Designing a nanobody against an acylphosphatase

The target is an acylphosphatase from a Candidatus Woesearchaeota archaeon.

Target sequence: MKCTHLIVSGRVQGVFFRANVRDKALQLRLKGYAKNLESGDVEVVAEGDEKKINELVDFIKKGPGIASVTGVQVKHKEPESFKNFEVRR

Starting nanobody, numbered sequentially along the chain: QVQLVESGGGLVQPGGRLRLSCAASGFTFSLYTLQWYRQSPGTERELVAAISDKGDETDYGDSVKGRFTISRDNAKTTVYLEMNSLKPEDTATYYCSAQKGIKRYWGRGTQVTVSS

Predicted structure:
Amino acid sequence: MKCTHLIVSGRVQGVFFRANVRDKALQLRLKGYAKNLESGDVEVVAEGDEKKINELVDFIKKGPGIASVTGVQVKHKEPESFKNFEVRR
Amino acid sequence: QVQLVESGGGLVQPGGRLRLSCAASGFTFSLYTLQWYRQSPGTERELVAAISDKGDETDYGDSVKGRFTISRDNAKTTVYLEMNSLKPEDTATYYCSAQKGIKRYWGRGTQVTVSS
């Protein structure tokens, strides 16, 4: 089990980005959250199988829907044993 | 001074249609993503529809896909929400919003009530 922390930059707030990320993460059986930051970026934490996390990162980089992703910063972090994947305020 | 003024709300029967308008002033409208949100009492505001600054990309919440259409007219600085096949669940105050990065403006809202 791996846990990955992402900071996603671009046109990513107010364009259903967090909802699209949540839906993809649930399809991949990943846990964690997606959260809007005051910087205008979105923080995504994904926990689960490493291959599935990589699929989520690729999905995010494409810019789902009308989102436009200009950057993704990726860091490893310790697992937190999340129970679900949520859109967090 | 920035203003977003919604209009076109009202009472309508299930299956009916409404067209909301939001007239904007006080900022460079064509540089902003436009959204419609809605809120029922006791709930959080929910993003309903979004349209890109150029108007060439749109997206919708799952509960309204196929029934609602967002559009914009940059010459009139107005964003629209065409609402078809209305359901009682669509009853809410509808707000337009304009966003560019971390800048966001809100309208005062217009009430939509879907009831027999």

All structures and binding outcomes here are computer predictions, not measurements.

1. What happens when the binder takes E57W in CDR2 and R104N in CDR3? Predicted affinity falls. In the parent, the starting design, E57 forms a salt bridge with target R11 and rests against target I66, while R104 grazes target G14. Tryptophan cannot keep that charge pair and needs more room, but the mutant has no reliable pose to show which substitution matters.

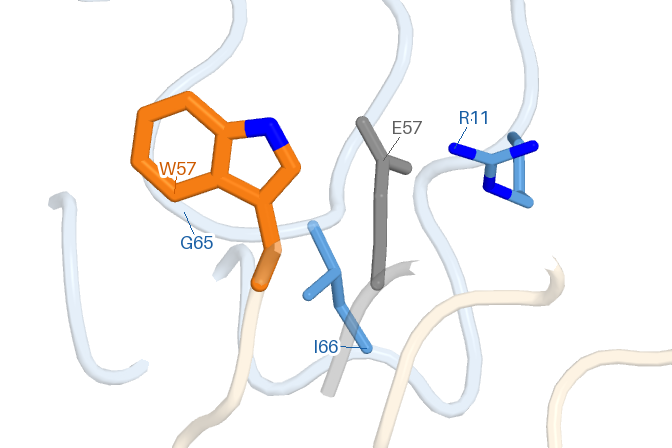
E57W beside target R11, G65 and I66, with the old side chain gray, the new one orange and target residues blue. Throughout, dashed lines are the polar contacts of just the one model drawn; a bond that most other predictions lack is treated as absent in the text.

2. How do T58Y and D59V, neighbors in CDR2, fare? The mutant comes out behind in the prediction. Binder T58 lightly touches target I66, and D59 lies against target F16. Valine might seem a natural partner for an aromatic ring, yet with the bulky tyrosine next door, the binder's placement becomes uncertain.

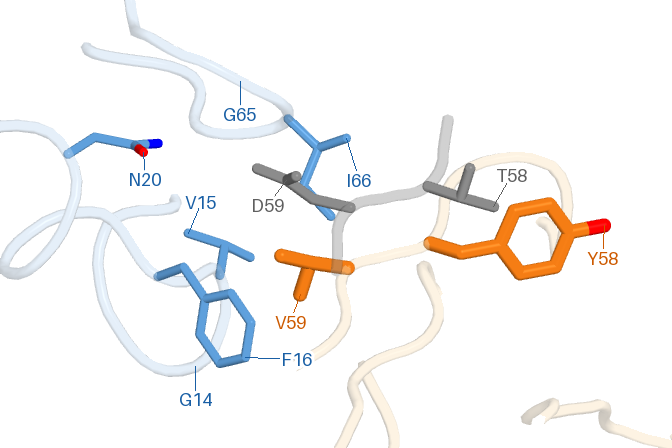
T58Y and D59V near target F16 and I66.

3. What about A50E in CDR2, with Q99D and I102P in CDR3? The modelled interaction gets weaker. These binder positions originally meet target F16, Q13 and S39, respectively. A charge beside phenylalanine, a shorter reach toward glutamine or a stiffened loop could each hurt, and no dependable pose remains to distinguish them.

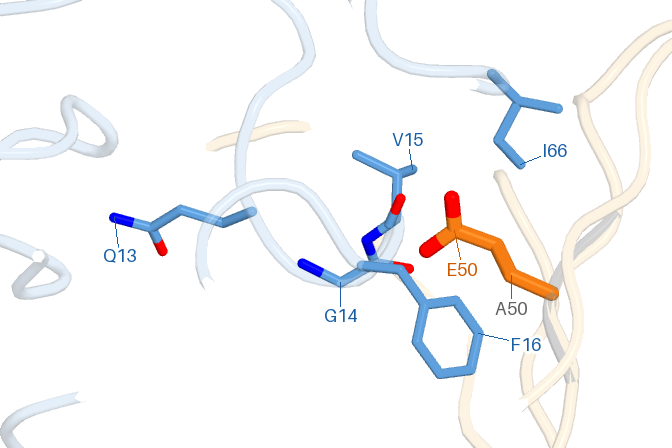
A50E, overlaid on the parent's pose, near target G14, V15 and F16.

4. Where do S52E and E57I, both in CDR2, take the design? Predicted affinity rises sharply, and this mutant becomes the parent. Binder I57 gives up the salt bridge to target R11 but keeps the contact with target I66. E52 also settles against I66, which serine only skimmed. A branched hydrocarbon and glutamate's longer stem plausibly cover this hydrophobic residue better, though the credit belongs to the pair.

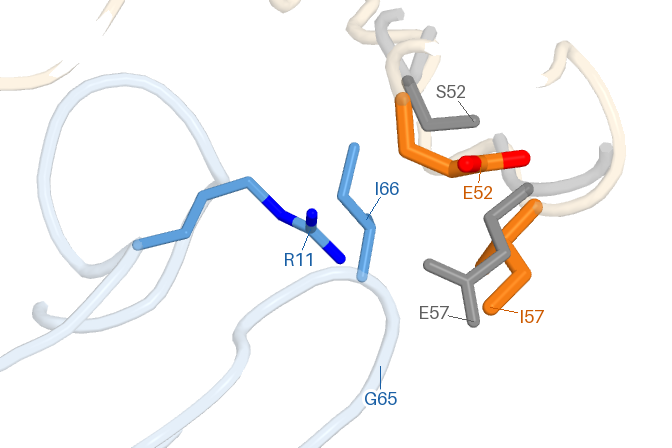
S52E and E57I beside target R11, G65 and I66.

5. What follows from D53N in CDR2, plus I102K and K103D in CDR3? The mutant comes out ahead in the prediction, and all three are kept. Binder N53 only brushes target R11, losing aspartate's salt bridge. K102 trades isoleucine's packing against target S39 for light contact with E38, S39 and G40, while position 103 stays off the target. Elsewhere, binder Q99 gains a hydrogen bond to target Q13, and A50 eases away from target F16. The new bond may help, as may a lysine near acidic E38.

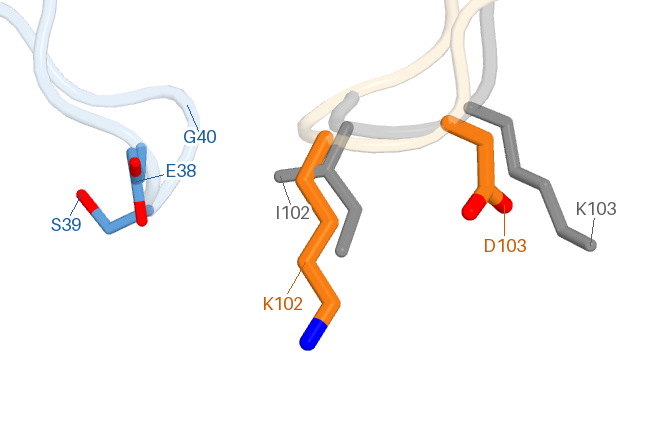
I102K and K103D near target E38, S39 and G40.

6. How does the new parent respond to T58P in CDR2 and R104E in CDR3? The modelled interaction gets much weaker, with no trustworthy pose. Binder T58 and R104 make only glancing contact with target I66 and G14, respectively, so lost contacts explain little. Proline restricts the backbone and glutamate reverses a charge, and this mutant alone cannot separate those effects.

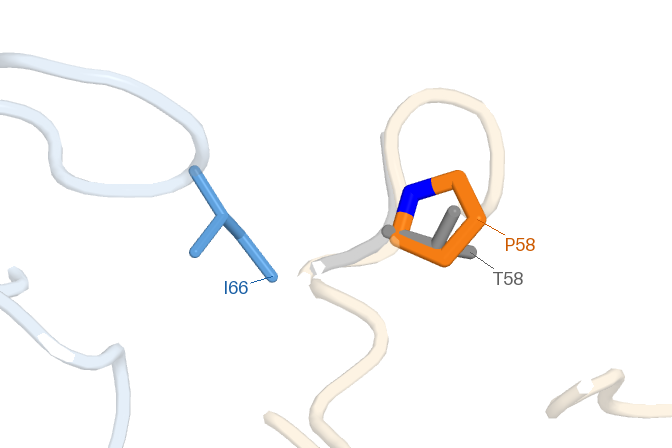
T58P, overlaid on the parent's pose, near target I66.

7. And E52T with D59F, both in CDR2? Predicted affinity drops steeply. In the parent, binder E52 leans on target I66, and D59 sits against both F16 and I66. Threonine may be too short to keep its contact and phenylalanine too large for the space, but the mutant cannot be placed with confidence.

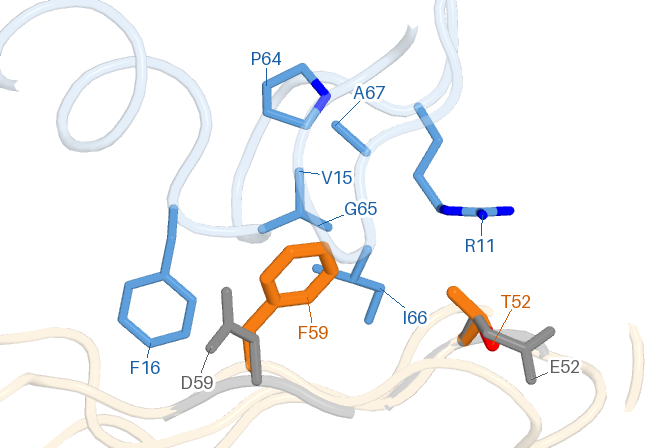
E52T and D59F, overlaid on the parent's pose, near target R11, F16 and I66.

8. What does T58P do when paired with D56N in CDR2? The modelled interaction gets stronger, and both substitutions carry forward. The contacts at these positions do not explain it: binder residue 56 stays clear of the target, and P58 grazes target I66 just as threonine did. A firmer backbone or one less negative charge might help. Since proline is tolerated here, R104E becomes the likelier cause of the loss in trial 6.

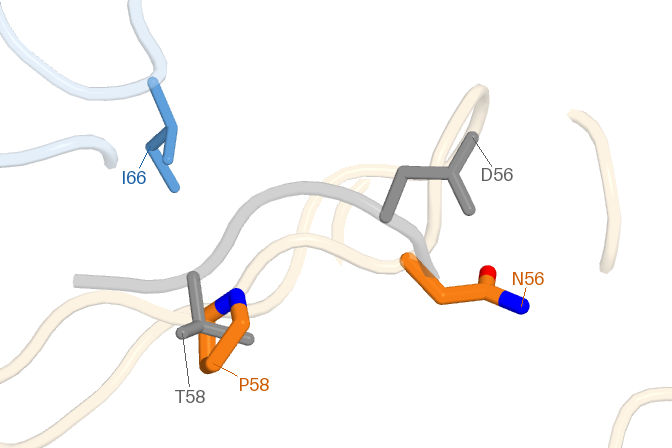
D56N and T58P near target I66.

9. What comes of A50T in CDR2 and K102L in CDR3? The mutant lands far behind in the prediction, without a settled pose. Binder A50 lies lightly against target G14, V15, F16 and I66, where a branched side chain may be crowded. Leucine at 102 also removes the positive charge near target E38.

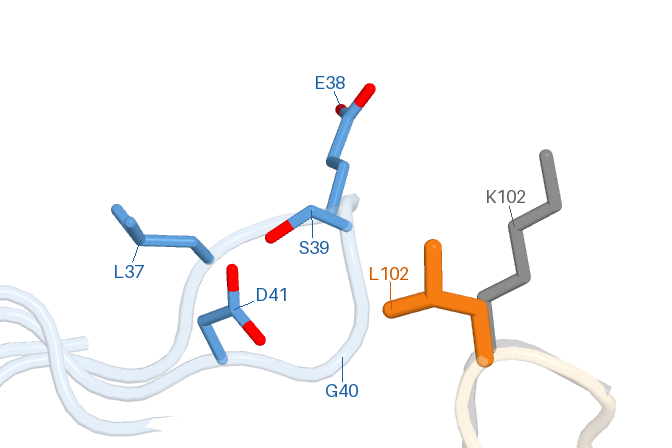
K102L, overlaid on the parent's pose, near target E38, S39 and G40.

10. How do I51K in CDR2 and Q99E in CDR3 compare with the parent? Predicted affinity falls a long way, and the pose is uncertain. Binder Q99 both contacts and hydrogen-bonds to target Q13. Glutamate has nearly the same shape, but its side chain cannot normally donate a hydrogen bond. I51 hardly reaches target I66, so lysine there might instead disturb the nanobody's own core.

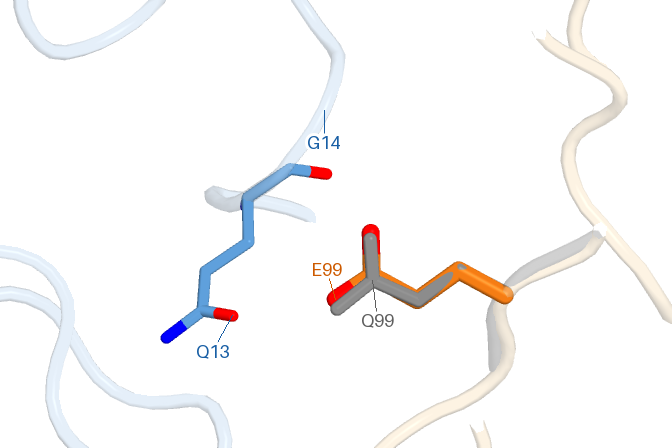
Q99E, overlaid on the parent's pose, near target Q13 and G14.

11. What if all three loops change, through T33D, D59F and K102M? The modelled interaction weakens greatly, leaving no credible pose. Binder T33, in CDR1, skims target R11, G14 and V15. Aspartate might pair with the arginine, but it also puts charge near valine. Meanwhile, position 59 again brings a large ring to target F16 and I66, and 102 loses its charge, so no single cause stands out.

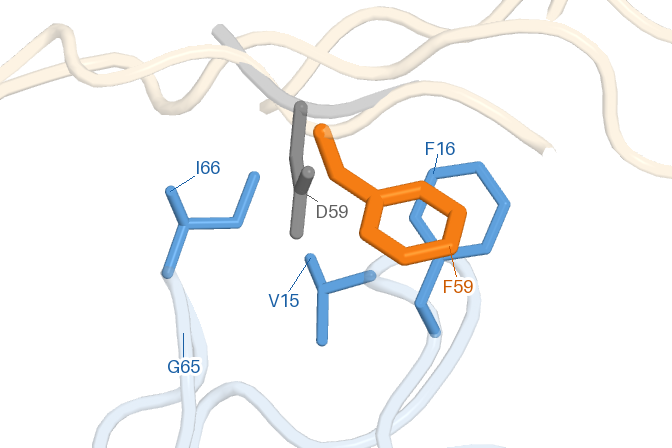
D59F, overlaid on the parent's pose, near target F16 and I66.

12. How do T33I in CDR1 and R104N in CDR3 turn out? This mutant finishes well behind in the prediction. Binder I33 presses against target R11, N104 loses arginine's faint contact with target G14, and Q99 gains a hydrogen bond to the backbone of target Q13. However, binder Q35 loses its packing against G14, and E52 loses its packing against R11 and I66. The new contacts seem to come at the expense of more useful ones.

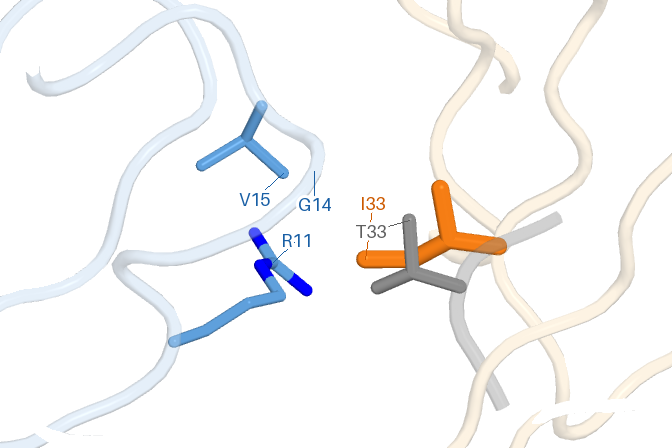
T33I beside target R11, G14 and V15.

13. What is the effect of A50V and P58L in CDR2? Predicted affinity falls substantially. Binder V50 fits more closely against target V15, F16 and I66 than alanine does, while L58, like proline, only brushes I66. Yet binder Q35 loses packing with target G14, D59 loses packing with I66, and Q99 loses its hydrogen bond to Q13. Valine may act as a wedge, although losing proline's rigidity could also contribute.

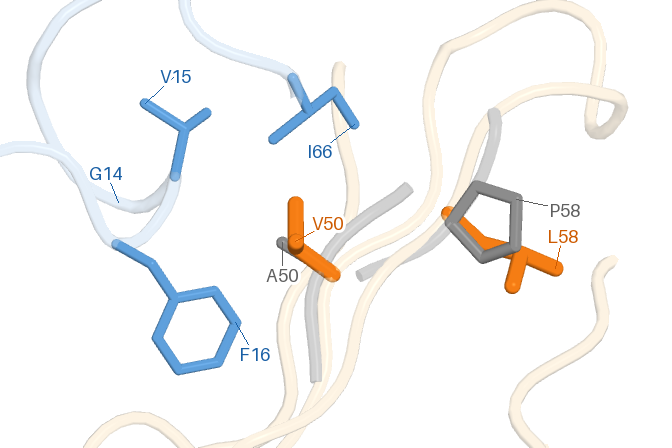
A50V and P58L near target G14, V15, F16 and I66.

14. What about I51L and K54E in CDR2, with G101A in CDR3? The modelled interaction is much weaker. Binder L51 loses a marginal contact with target I66, while residues 54 and 101 still just graze target R11 and G40, respectively. Glutamate forms no salt bridge with the nearby arginine. These small contact changes do not account for the loss.

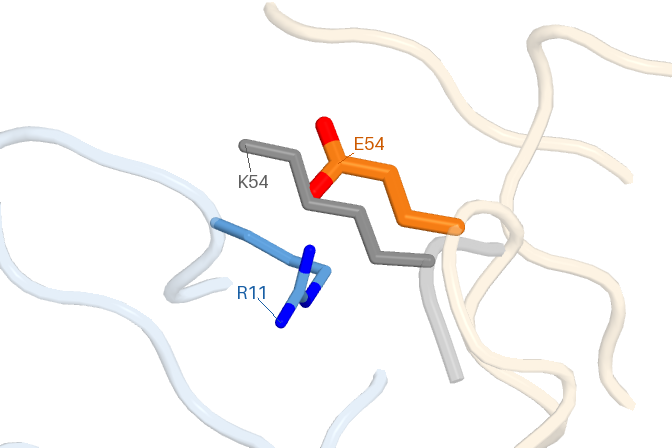
K54E near target R11.

15. Where do T33N in CDR1 and A50I in CDR2 leave the binder? It comes out far behind in the prediction, with an unreliable pose. The parent's threonine and alanine both sit lightly against target G14 and V15. Enlarging the two together may leave too little room for this target loop.

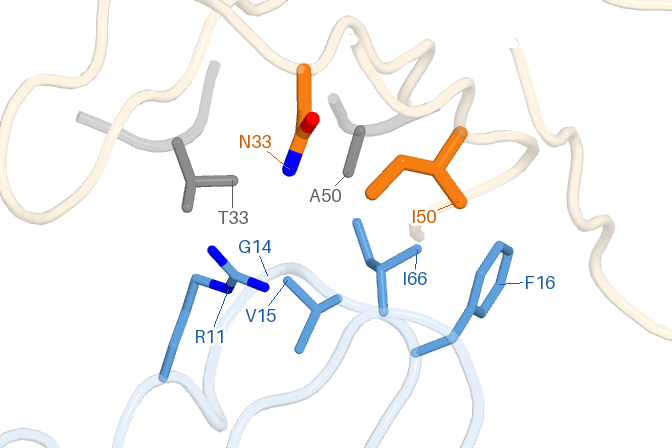
T33N and A50I near target R11, G14, V15 and F16.

16. What do E52S in CDR2 and K102N in CDR3 bring? Predicted affinity falls markedly. In the current parent, binder E52 lies against target R11 and I66 and forms a salt bridge with R11. Serine retains only a trace of the I66 contact, and N102 no longer reaches target E38. Binder E44, in the framework, also loses packing with target R89, D59 loses packing with I66, and Q99 loses its hydrogen bond to Q13. Both long, charged side chains may help seat the binder.

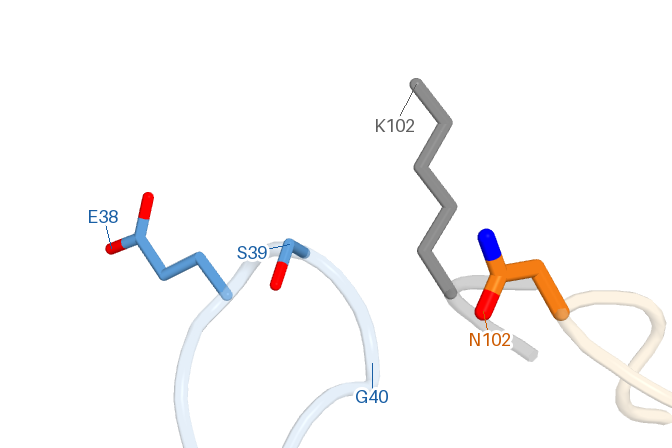
K102N near target E38, S39 and G40.

17. How does A50V fare alongside D59E in CDR2? The modelled interaction gets far weaker, and the pose becomes doubtful. Binder A50 and D59 both face target F16 and I66. Glutamate preserves the charge but adds length, so the two larger side chains may overfill the same patch.

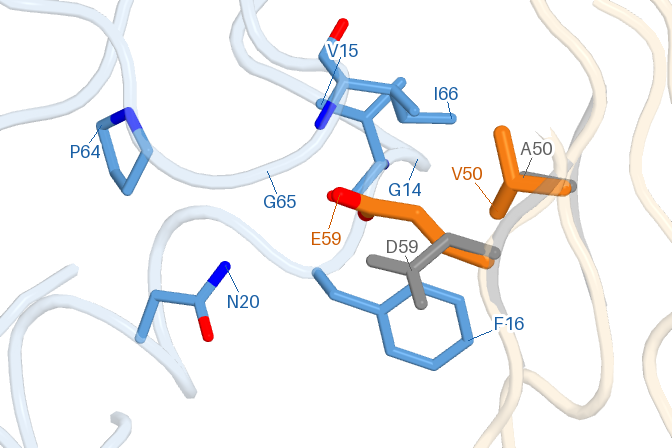
A50V and D59E, overlaid on the parent's pose, near target V15, F16 and I66.

18. What happens with D59F in CDR2 and R104K in CDR3? The mutant trails by a wide margin in the prediction and has no firm placement. Lysine keeps the positive charge near target G14, which casts suspicion on the binder's new ring beside target F16 and I66. Every mutant carrying D59F loses a reliable pose, though none tests it alone.

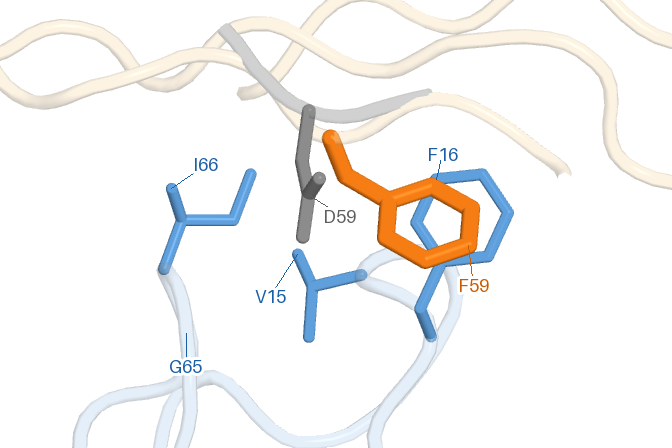
D59F, overlaid on the parent's pose, near target V15, F16 and I66.

19. What do A50P and I57M do in CDR2? Predicted affinity is far lower, again without a dependable pose. Proline may distort the binder strand facing target G14, V15 and F16. Methionine stays hydrophobic, but its flexible chain may cover target I66 less snugly than isoleucine does.

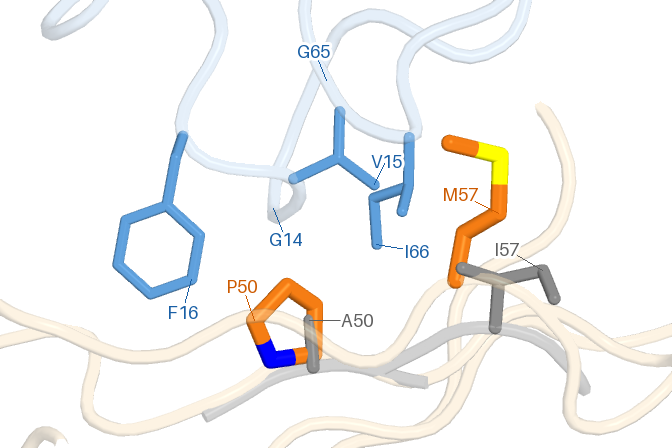
A50P and I57M, overlaid on the parent's pose, near target V15, F16 and I66.

The best design overall is the mutant from trial 8, carrying S52E, D53N, D56N, E57I, T58P, I102K and K103D. Its predicted affinity is far above that of the start, and its interface is modelled with confidence.

Final sequence: QVQLVESGGGLVQPGGRLRLSCAASGFTFSLYTLQWYRQSPGTERELVAAIENKGNIPDYGDSVKGRFTISRDNAKTTVYLEMNSLKPEDTATYYCSAQKGKDRYWGRGTQVTVSS

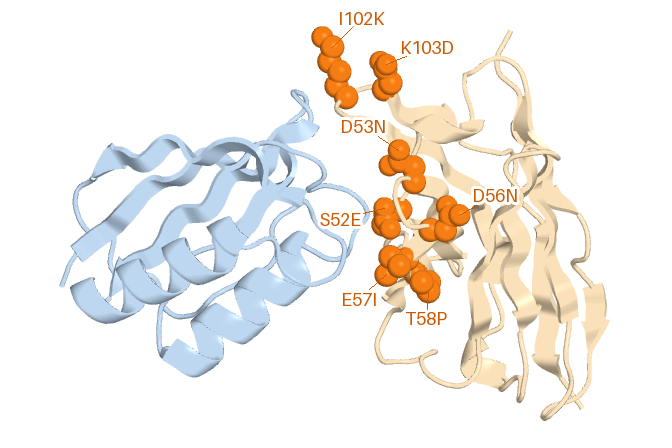
The final complex, with the target pale blue, the binder pale orange and side chains that differ from the start as orange spheres.

The predictions favor a binder that fits closely around the target loop from R11 to F16 and the nearby I66. Binder Q35 hydrogen-bonds to the backbone of target G14, framework L47 covers G14, V15 and F16, and the neutral amide of Q99 hydrogen-bonds to Q13. Target I66 is best served by a branched hydrophobic residue at binder 57, flanked by glutamate at 52 and the short aspartate at 59, which also meets F16. Long acidic side chains answer the target's arginines, with binder E52 pairing with R11 and E44 with R89.

The predictions also favor keeping alanine at binder 50, threonine at 33, lysine at 102 and arginine at 104, despite their light contacts. They argue against extra bulk at 33, 50 or 59, shortening 52, and an acid at 99. Because every mutant combines substitutions, these preferences are inferences, but added packing at one position does not pay off here when the surrounding contacts loosen.